# Fitting an antibody to a charged face of an AsnC/Lrp domain

This site on the transcription regulator AsnC/Lrp ligand binding domain-containing protein poses a problem of mixed charge. Arginines and lysines lie among acidic residues, across helix, strand and loop. A binder that covers them must make up for the water it displaces while keeping like charges apart.

The structures and outcomes described here are computed predictions, unverified by any measurement.

Target sequence: MAVSAYVLIRVEADKTKSAFEGLTKLKEVKSAHTVTGPFDIILLVEGKNLHELGEVILSKIRGTEGVSRTMTCVTVEKG

Starting antibody Fv: VH: QVQLVQSGAEVKKPGASVKVSCKASGYTFILLFIHWVRQAPGQGLEWMGYIFASNGLIKYNEKFRGKATMTSDTSASTAYMELSSLRSDDTAVYYCARDLGESYGLLYWGQGTTVTVSS VL: DIVMTQSPSTLSASVGDRVTITCKASQDVRTDLAWYQQKPGKAPKLLISDDNRLQSGVPSRFSGSGSGTEFTLTISSLQPDDFATYFCQQVRNSPYTFGQGTKLEIK

Computed backbone of the complex, before any changes:
């Protein structure tokens, strides 16, 4: 059973568009939106299990140009 | 406990190069952003860049692009920074540091490596 | 590059004093600011992240405040162990620049 998380993204100044484009290229990103408030982008990501989510998927997100900070909220129940 | 242990002090002549190492323990190396910070004698701190071993992402402070080359060896859990074409104003203490994970505040620091460039 | 300007450059104070160090950013950095303490011959130590989040093991007499372009580090009752140089760092935009430092001298 797949696991999912919402990942909240802060970007460097003037990097919202380029970071968004880079993040949406990741296969594991199922949706992405630019948002208002203390974060700039919210992602819905899926992985096969928690290990893949933590070590593989979040590393790809953190490694995307323009991403300065992430906050990960693993879903615990489907809503 | 995360520890960053750096290589020892170096004395070099102008025009030479030096490679500083930073061995990480107590955490999975490929998940670390390893930053490099320099401090010239009696001066403040300058951020030089970072390397992320997981995908080879490197970000340089443009001031140091061409001067510093950052690499890593995941099998040795070690990050490296090479300084080329050394000048006397490259004399400084060079630190490696690990950030907080989900931000770039520098939580754990190596002990520093003093590089002295003298004619 | 975002320029971080600290004031004062040097501060002399007595044990028990309340001291305040200011850091001004040339551009908005939201709350992406860290404070460090550095003692002679030692690596810097992270005191505060995210403007006001005190790191584990740091005495509660240290506090941070501010947002955007102006930030303060406050030591509510100065102790002998607080003699050091203090740096702010913005971590919003690369290069992640530091302030020039504030040397705190105990009278």
């Amino acid at each position: 059973m797949a696991v999912s998380a919402y990942v909240l993204i802060r970007v460097e100044a003037d990097k919202t568009k380029s970071a968004f484009e880079g993040l949406t290229k990741l296969k594991e990103v199922k949706s992405a939106h630019t948002v208002t408030g203390p974060f700039d982008i919210i992602l819905l990501v899926e992985g096969k299990n928690l290990h893949e989510l933590g070590e593989v998927i979040l590393s790809k997100i953190r490694g995307t140009e323009g991403v300065s900070r992430t906050m990960t909220c693993v879903t615990v129940e489907k809503g | 406990q995360v520890q960053l242990v750096q290589s020892g002090a170096e004395v070099k002549k102008p025009g030479a190069s030096v490679k500083v190492s930073c061995k990480a323990s107590g955490y999975t190396f490929i998940l670390l952003f390893i930053h490099w910070v320099r401090q010239a004698p009696g001066q403040g701190l300058e951020w030089m860049g970072y390397i992320f071993a997981s995908n080879g992402l490197i970000k340089y402070n443009e001031k140091f692009r061409g001067k510093a080359t950052m690499t890593s060896d995941t099998s040795a859990s070690t990050a490296y920074m090479e300084l080329s074409s050394l000048r006397s104003d490259d004399t400084a203490v060079y630190y490696c540091a690990r950030d907080l994970g989900e931000s770039y505040g520098l939580l754990y620091w190596g002990q520093g490596t003093t590089v002295t460039v003298s004619s | 590059d975002i320029v971080m300007t600290q004031s004062p450059s040097t501060l002399s104070a007595s044990v028990g004093d309340r001291v305040t160090i200011t850091c001004k950013a040339s551009q908005d950095v939201r709350t992406d600011l860290a404070w460090y303490q550095q003692k002679p011959g030692k690596a810097p130590k992270l005191l505060i992240s995210d403007d006001n989040r005190l790191q584990s093991g740091v005495p509660s007499r240290f506090s941070g405040s501010g947002s955007g372009t102006e930030f303060t580090l406050t030591i509510s009752s100065l102790q002998p162990d607080d003699f050091a140089t203090y740096f702010c760092q913005q971590v919003r935009n690369s290069p992640y620049t530091f302030g020039q430092g504030t040397k705190l001298e105990i009278k």

The prefixes H: and L: mark the binder's heavy and light chains, and target residues have no prefix. Numbering runs sequentially along each chain, not by an antibody scheme. Each step modifies the incumbent, the best design so far, and is compared with it.

## Step 1: H:K59E

Problem: What does reversing a positive charge in CDR-H2 do?

Solution: H:K59E is predicted to impair binding severely. The lysine forms a salt bridge with E12, although it also lies near K15. With glutamate, the antibody cannot be placed reliably. Repulsion from E12 probably outweighs any attraction to K15, and the start remains the incumbent.

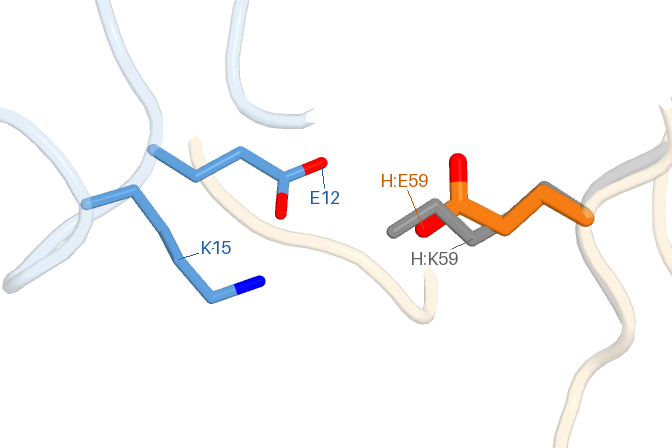
H:K59E laid onto the earlier pose, with the old side chain gray, the new one orange, and target E12 and K15 blue. Dashes in these pictures mark polar contacts in a single prediction; some don't hold up in repeat predictions, and the text doesn't count them.

## Step 2: H:N55H + L:R92E

Problem: How does histidine in CDR-H2 fare alongside a charge reversal in CDR-L3?

Solution: The pair is a large predicted loss and is dropped. H:N55 only grazes G63, while L:R92 hydrogen-bonds to the V11 backbone. The variant has no dependable pose. A new acid near E12 could be unfavorable, but the histidine may share the blame.

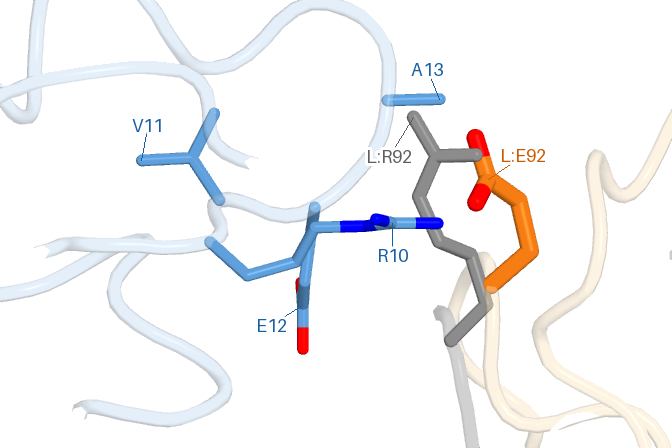
L:R92E beside target R10, V11, E12 and A13.

## Step 3: H:F33Y + H:F52M

Problem: What if phenylalanines in CDR-H1 and CDR-H2 become tyrosine and methionine?

Solution: These substitutions are predicted to be damaging, so both phenylalanines stay. H:F33 rests against R62, and H:F52 covers S59 and G63 on the helix. The new contacts are uncertain. Either an added hydroxyl or the loss of a flat ring might disturb this fit.

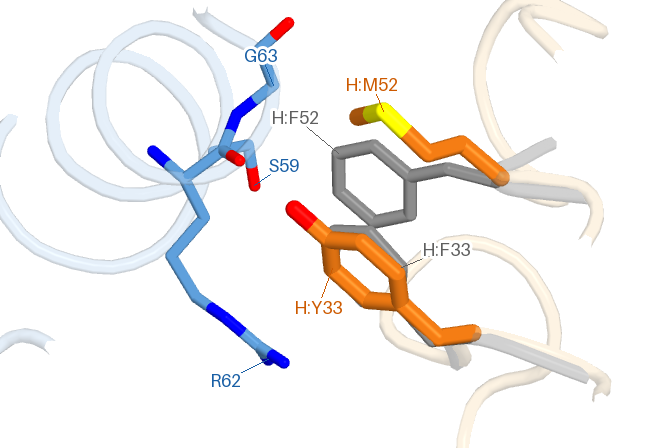
H:F33Y + H:F52M laid onto the earlier pose, with target S59, R62 and G63.

## Step 4: H:D99W + L:D32Y

Problem: What happens when aromatics replace aspartates in CDR-H3 and CDR-L1?

Solution: The result is a large predicted loss, and the incumbent stands. H:D99 forms a salt bridge with R62, and L:D32 with R10. No reliable pose emerges for the variant. Rings can stack on arginine but cannot neutralize it, which plausibly matters here, though neither substitution is tested alone.

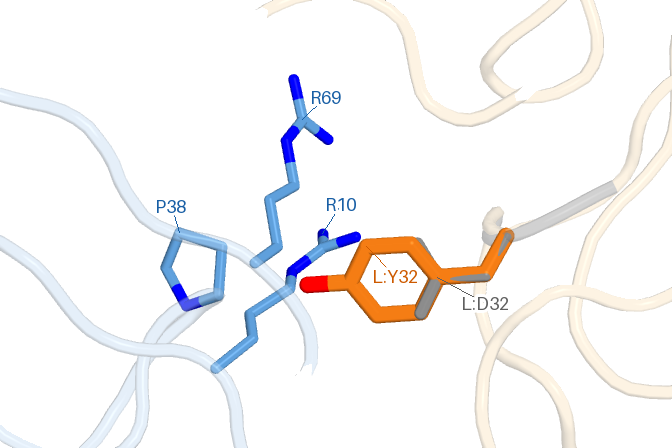
L:D32Y laid onto the earlier pose, with target R10, P38 and R69.

## Step 5: H:E102D

Problem: Does the length of this CDR-H3 acid matter?

Solution: H:E102D is predicted to be tolerated, without displacing the incumbent. Glutamate lies against T70 and hydrogen-bonds to T70 and T72, whereas aspartate pairs with T70 backbone to backbone. The longer reach seems dispensable.

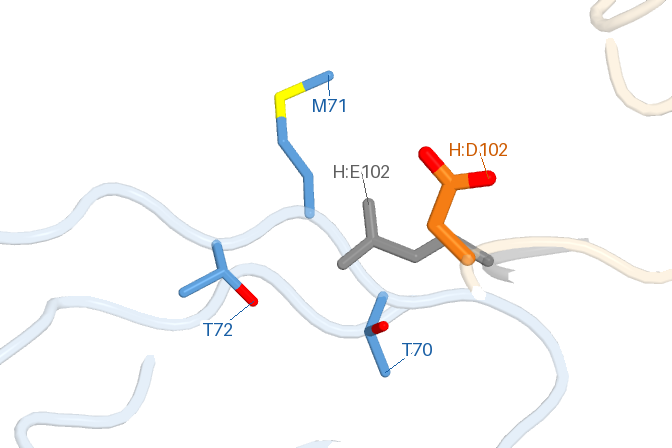
H:E102D beside target T70, M71 and T72.

## Step 6: H:L32Y

Problem: What follows from exchanging a CDR-H1 leucine for tyrosine?

Solution: H:L32Y is predicted to improve binding greatly and joins the incumbent. Neither residue touches the target steadily at this stage, so direct contacts do not explain the gain. Elsewhere, H:N55 gains a hydrogen bond to the G63 backbone and L:D50 settles against R69. The ring may help position the surrounding loops.

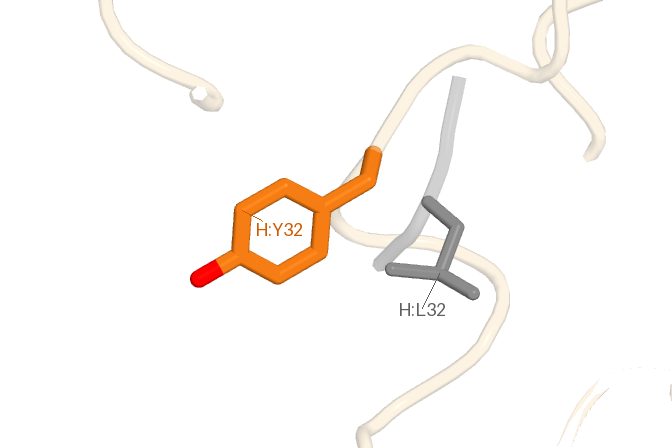
H:L32Y, with no target residue close enough to draw.

## Step 7: H:F33R + L:S94Y

Problem: How do arginine in CDR-H1 and tyrosine in CDR-L3 perform together?

Solution: They are predicted to impair binding and are set aside. H:F33 packs against R62 and L:S94 makes a backbone hydrogen bond with E12, but their replacements hardly reach those partners. Arginine may be repelled by R62, or tyrosine may be too bulky for its loop.

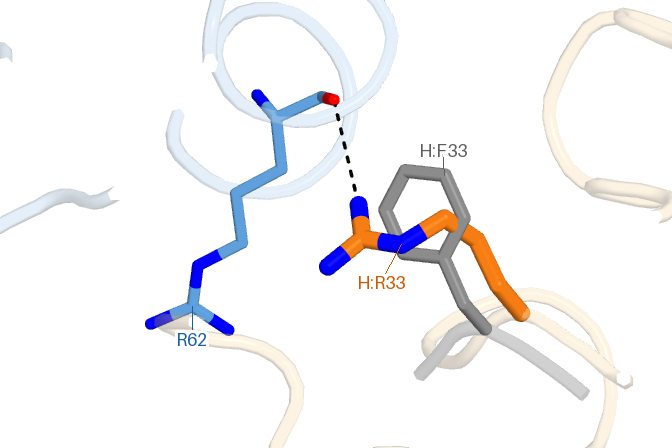
H:F33R beside target R62.

## Step 8: H:E102L

Problem: What if this CDR-H3 acid becomes hydrophobic?

Solution: H:E102L is predicted to be highly damaging, so glutamate stays. In the incumbent it shares a backbone hydrogen bond with T70, while the leucine variant has no trustworthy placement. Since aspartate is tolerated, the position probably favors an acidic or at least polar group, perhaps because target arginines are nearby.

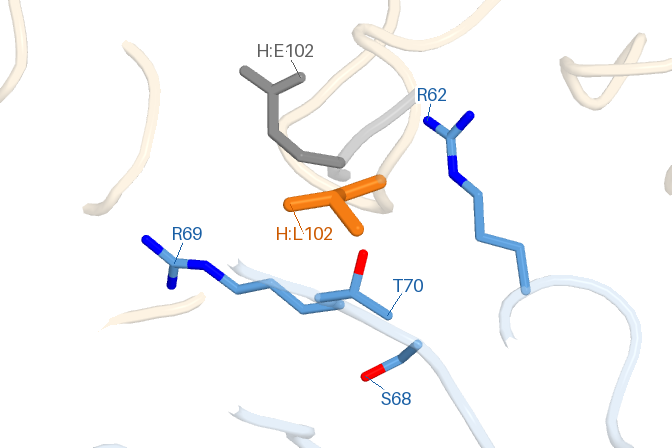
H:E102L beside target R62, S68, R69 and T70.

## Step 9: L:D50E

Problem: What does lengthening an acid in CDR-L2 change?

Solution: L:D50E is predicted to be neutral and is not carried forward. Aspartate both packs against R69 and forms a salt bridge with it, and glutamate keeps only the packing. A nearby negative charge may be enough without exact pairing.

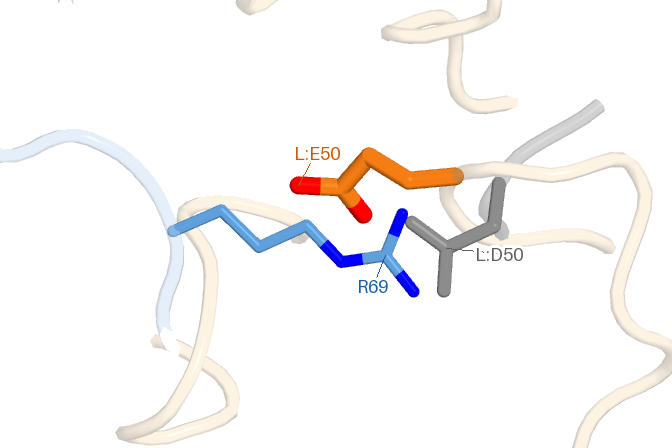
L:D50E beside target R69.

## Step 10: L:R92F

Problem: How does phenylalanine compare with arginine in CDR-L3?

Solution: Predicted binding is about the same with L:R92F, and the incumbent holds. The hydrogen bond to the V11 backbone gives way to packing against R10 and A13. This looks like an even trade, suggesting that positive charge is optional here.

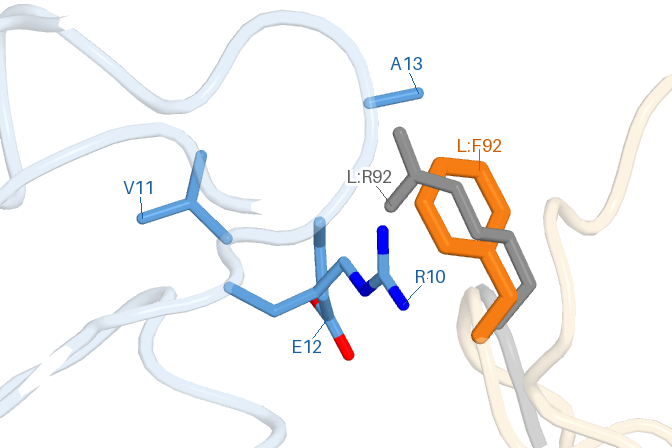
L:R92F beside target R10, V11, E12 and A13.

## Step 11: H:S54Y + H:Y104H

Problem: What comes of adding a ring to CDR-H2 while shrinking one in CDR-H3?

Solution: The pair is a predicted gain and gives the next incumbent. Where serine merely brushes S59, H:Y54 lies against S59 and K60. H:H104 keeps the tyrosine's contact with S68 but loses its hydrogen bond to the V67 backbone.

Elsewhere, H:E102 gains contact with M71 and a hydrogen bond to the T72 backbone, L:S94 gains one to E12, and H:L31 leaves E55. Broader coverage of the helix is a plausible cause, but neither substitution can be credited alone.

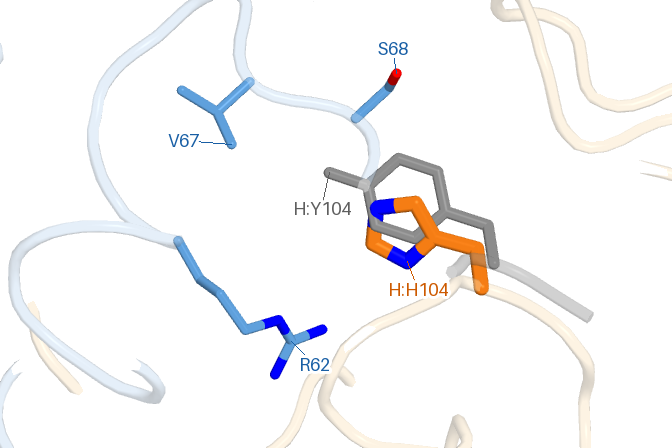
H:Y104H beside target R62, V67 and S68.

## Step 12: H:L31H + L:R30K

Problem: What is the effect of histidine in CDR-H1 with lysine in CDR-L1?

Solution: The combination is predicted to be tolerated, leaving the incumbent in place. H:L31 touches L58 and makes a backbone hydrogen bond with R62. Histidine keeps L58, loses that bond, and both packs against and hydrogen-bonds to E55.

L:K30 still touches R10 without the arginine's close approach of like charges, but gives up the D40 salt bridge and a hydrogen bond to the P38 backbone. L:T31 also loses its bond to R10, while L:R92 brings its positive charge against that residue. Gains and losses may cancel.

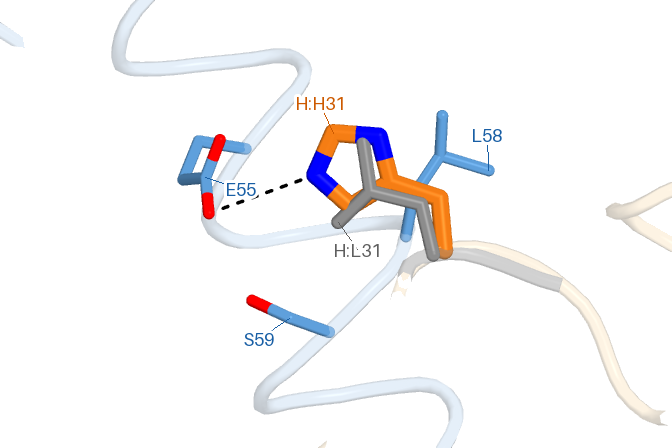
H:L31H beside target E55, L58 and S59.

## Step 13: H:N55T

Problem: How does a branched threonine compare with asparagine in CDR-H2?

Solution: H:N55T makes little predicted difference and is not kept. A hydrogen bond to the G63 backbone becomes simple packing. H:L31 shifts from L58 to E55, H:L57 meets G63, and H:K59 pairs with E65. Meanwhile H:Y54 leaves K60, and H:D99 loses its salt bridge with R62. The interface seems to allow an alternative arrangement of similar quality.

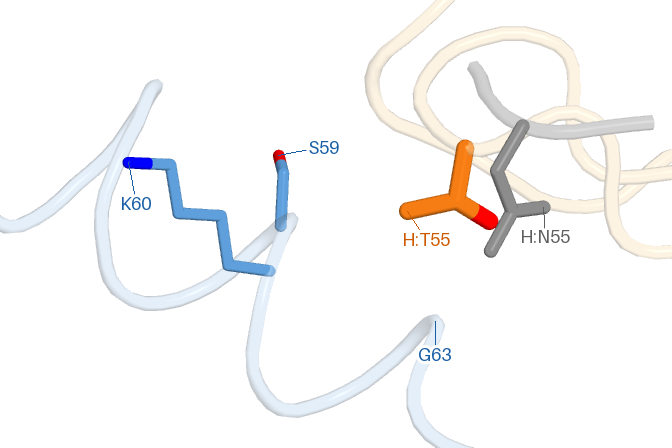
H:N55T beside target S59, K60 and G63.

## Step 14: H:L100N

Problem: What happens when a CDR-H3 leucine turns polar?

Solution: H:L100N is predicted to be advantageous and enters the incumbent. Neither residue has a persistent target contact, so the effect is probably indirect, perhaps through loop shape. H:S103 gains a backbone hydrogen bond with R62, and H:K59 a salt bridge with E65. H:E102 gives up a hydrogen bond to T70 and its packing against T70 and M71.

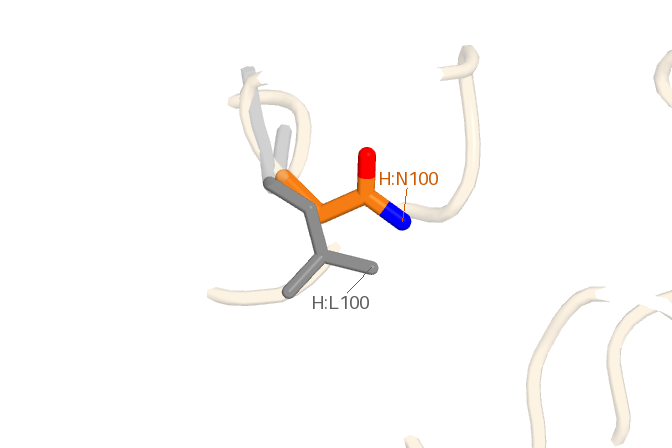
H:L100N, with no target residue near enough to be shown.

## Step 15: L:N93R

Problem: What does an extra positive charge in CDR-L3 bring?

Solution: L:N93R is a predicted loss, so asparagine stays. Its hydrogen bond to the A13 backbone is replaced by packing against A13 and a salt bridge with D14. H:K59 also pairs with E12, and L:R92 gains packing and a backbone hydrogen bond with A13. These apparently favorable contacts do not explain the outcome.

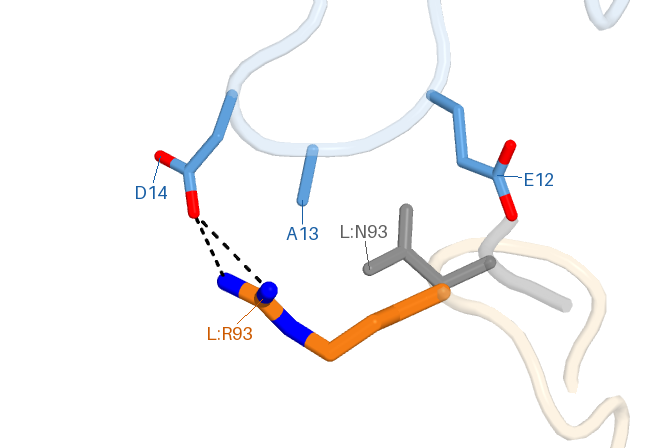
L:N93R beside target E12, A13 and D14.

## The final design: H:L32Y + H:S54Y + H:L100N + H:Y104H

The incumbent from step 14 is the best overall, with a large predicted gain over the start and a confidently modelled interface.

Final sequence: VH: QVQLVQSGAEVKKPGASVKVSCKASGYTFILYFIHWVRQAPGQGLEWMGYIFAYNGLIKYNEKFRGKATMTSDTSASTAYMELSSLRSDDTAVYYCARDNGESHGLLYWGQGTTVTVSS VL: DIVMTQSPSTLSASVGDRVTITCKASQDVRTDLAWYQQKPGKAPKLLISDDNRLQSGVPSRFSGSGSGTEFTLTISSLQPDDFATYFCQQVRNSPYTFGQGTKLEIK

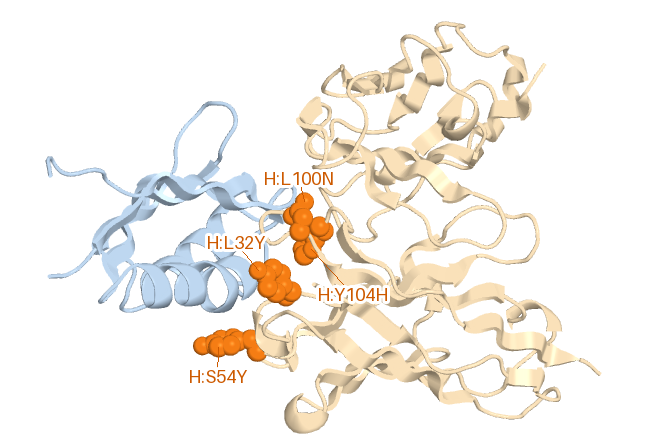
The final complex, with the target pale blue, the binder pale orange, and side chains that differ from the start as orange spheres.

## What this target wants from a binder

The predictions favor acids facing the target's arginines: H:D99 at R62, L:D32 at R10, and aspartate or glutamate at L:50 by R69. Either acid also suits H:102, whose backbone pairs with T70. Near the acidic E12 and E65, lysine is preferred to glutamate at H:59.

Along the helix, they favor aromatic cover from H:F33, H:F52, H:Y54 and H:Y32, which reaches L58 in the final model. Asparagine is preferred at H:100, which makes no steady target contact, and at L:93, where it bonds to the A13 backbone. H:55 accepts threonine, and L:92 accepts phenylalanine.

The predictions argue against an acid at H:59, leucine at H:102 and arginine at L:93. With less certainty, because the substitutions come in pairs, they also discourage an acid at L:92, aromatics in place of H:D99 and L:D32, and replacing the phenylalanines that lie on the helix.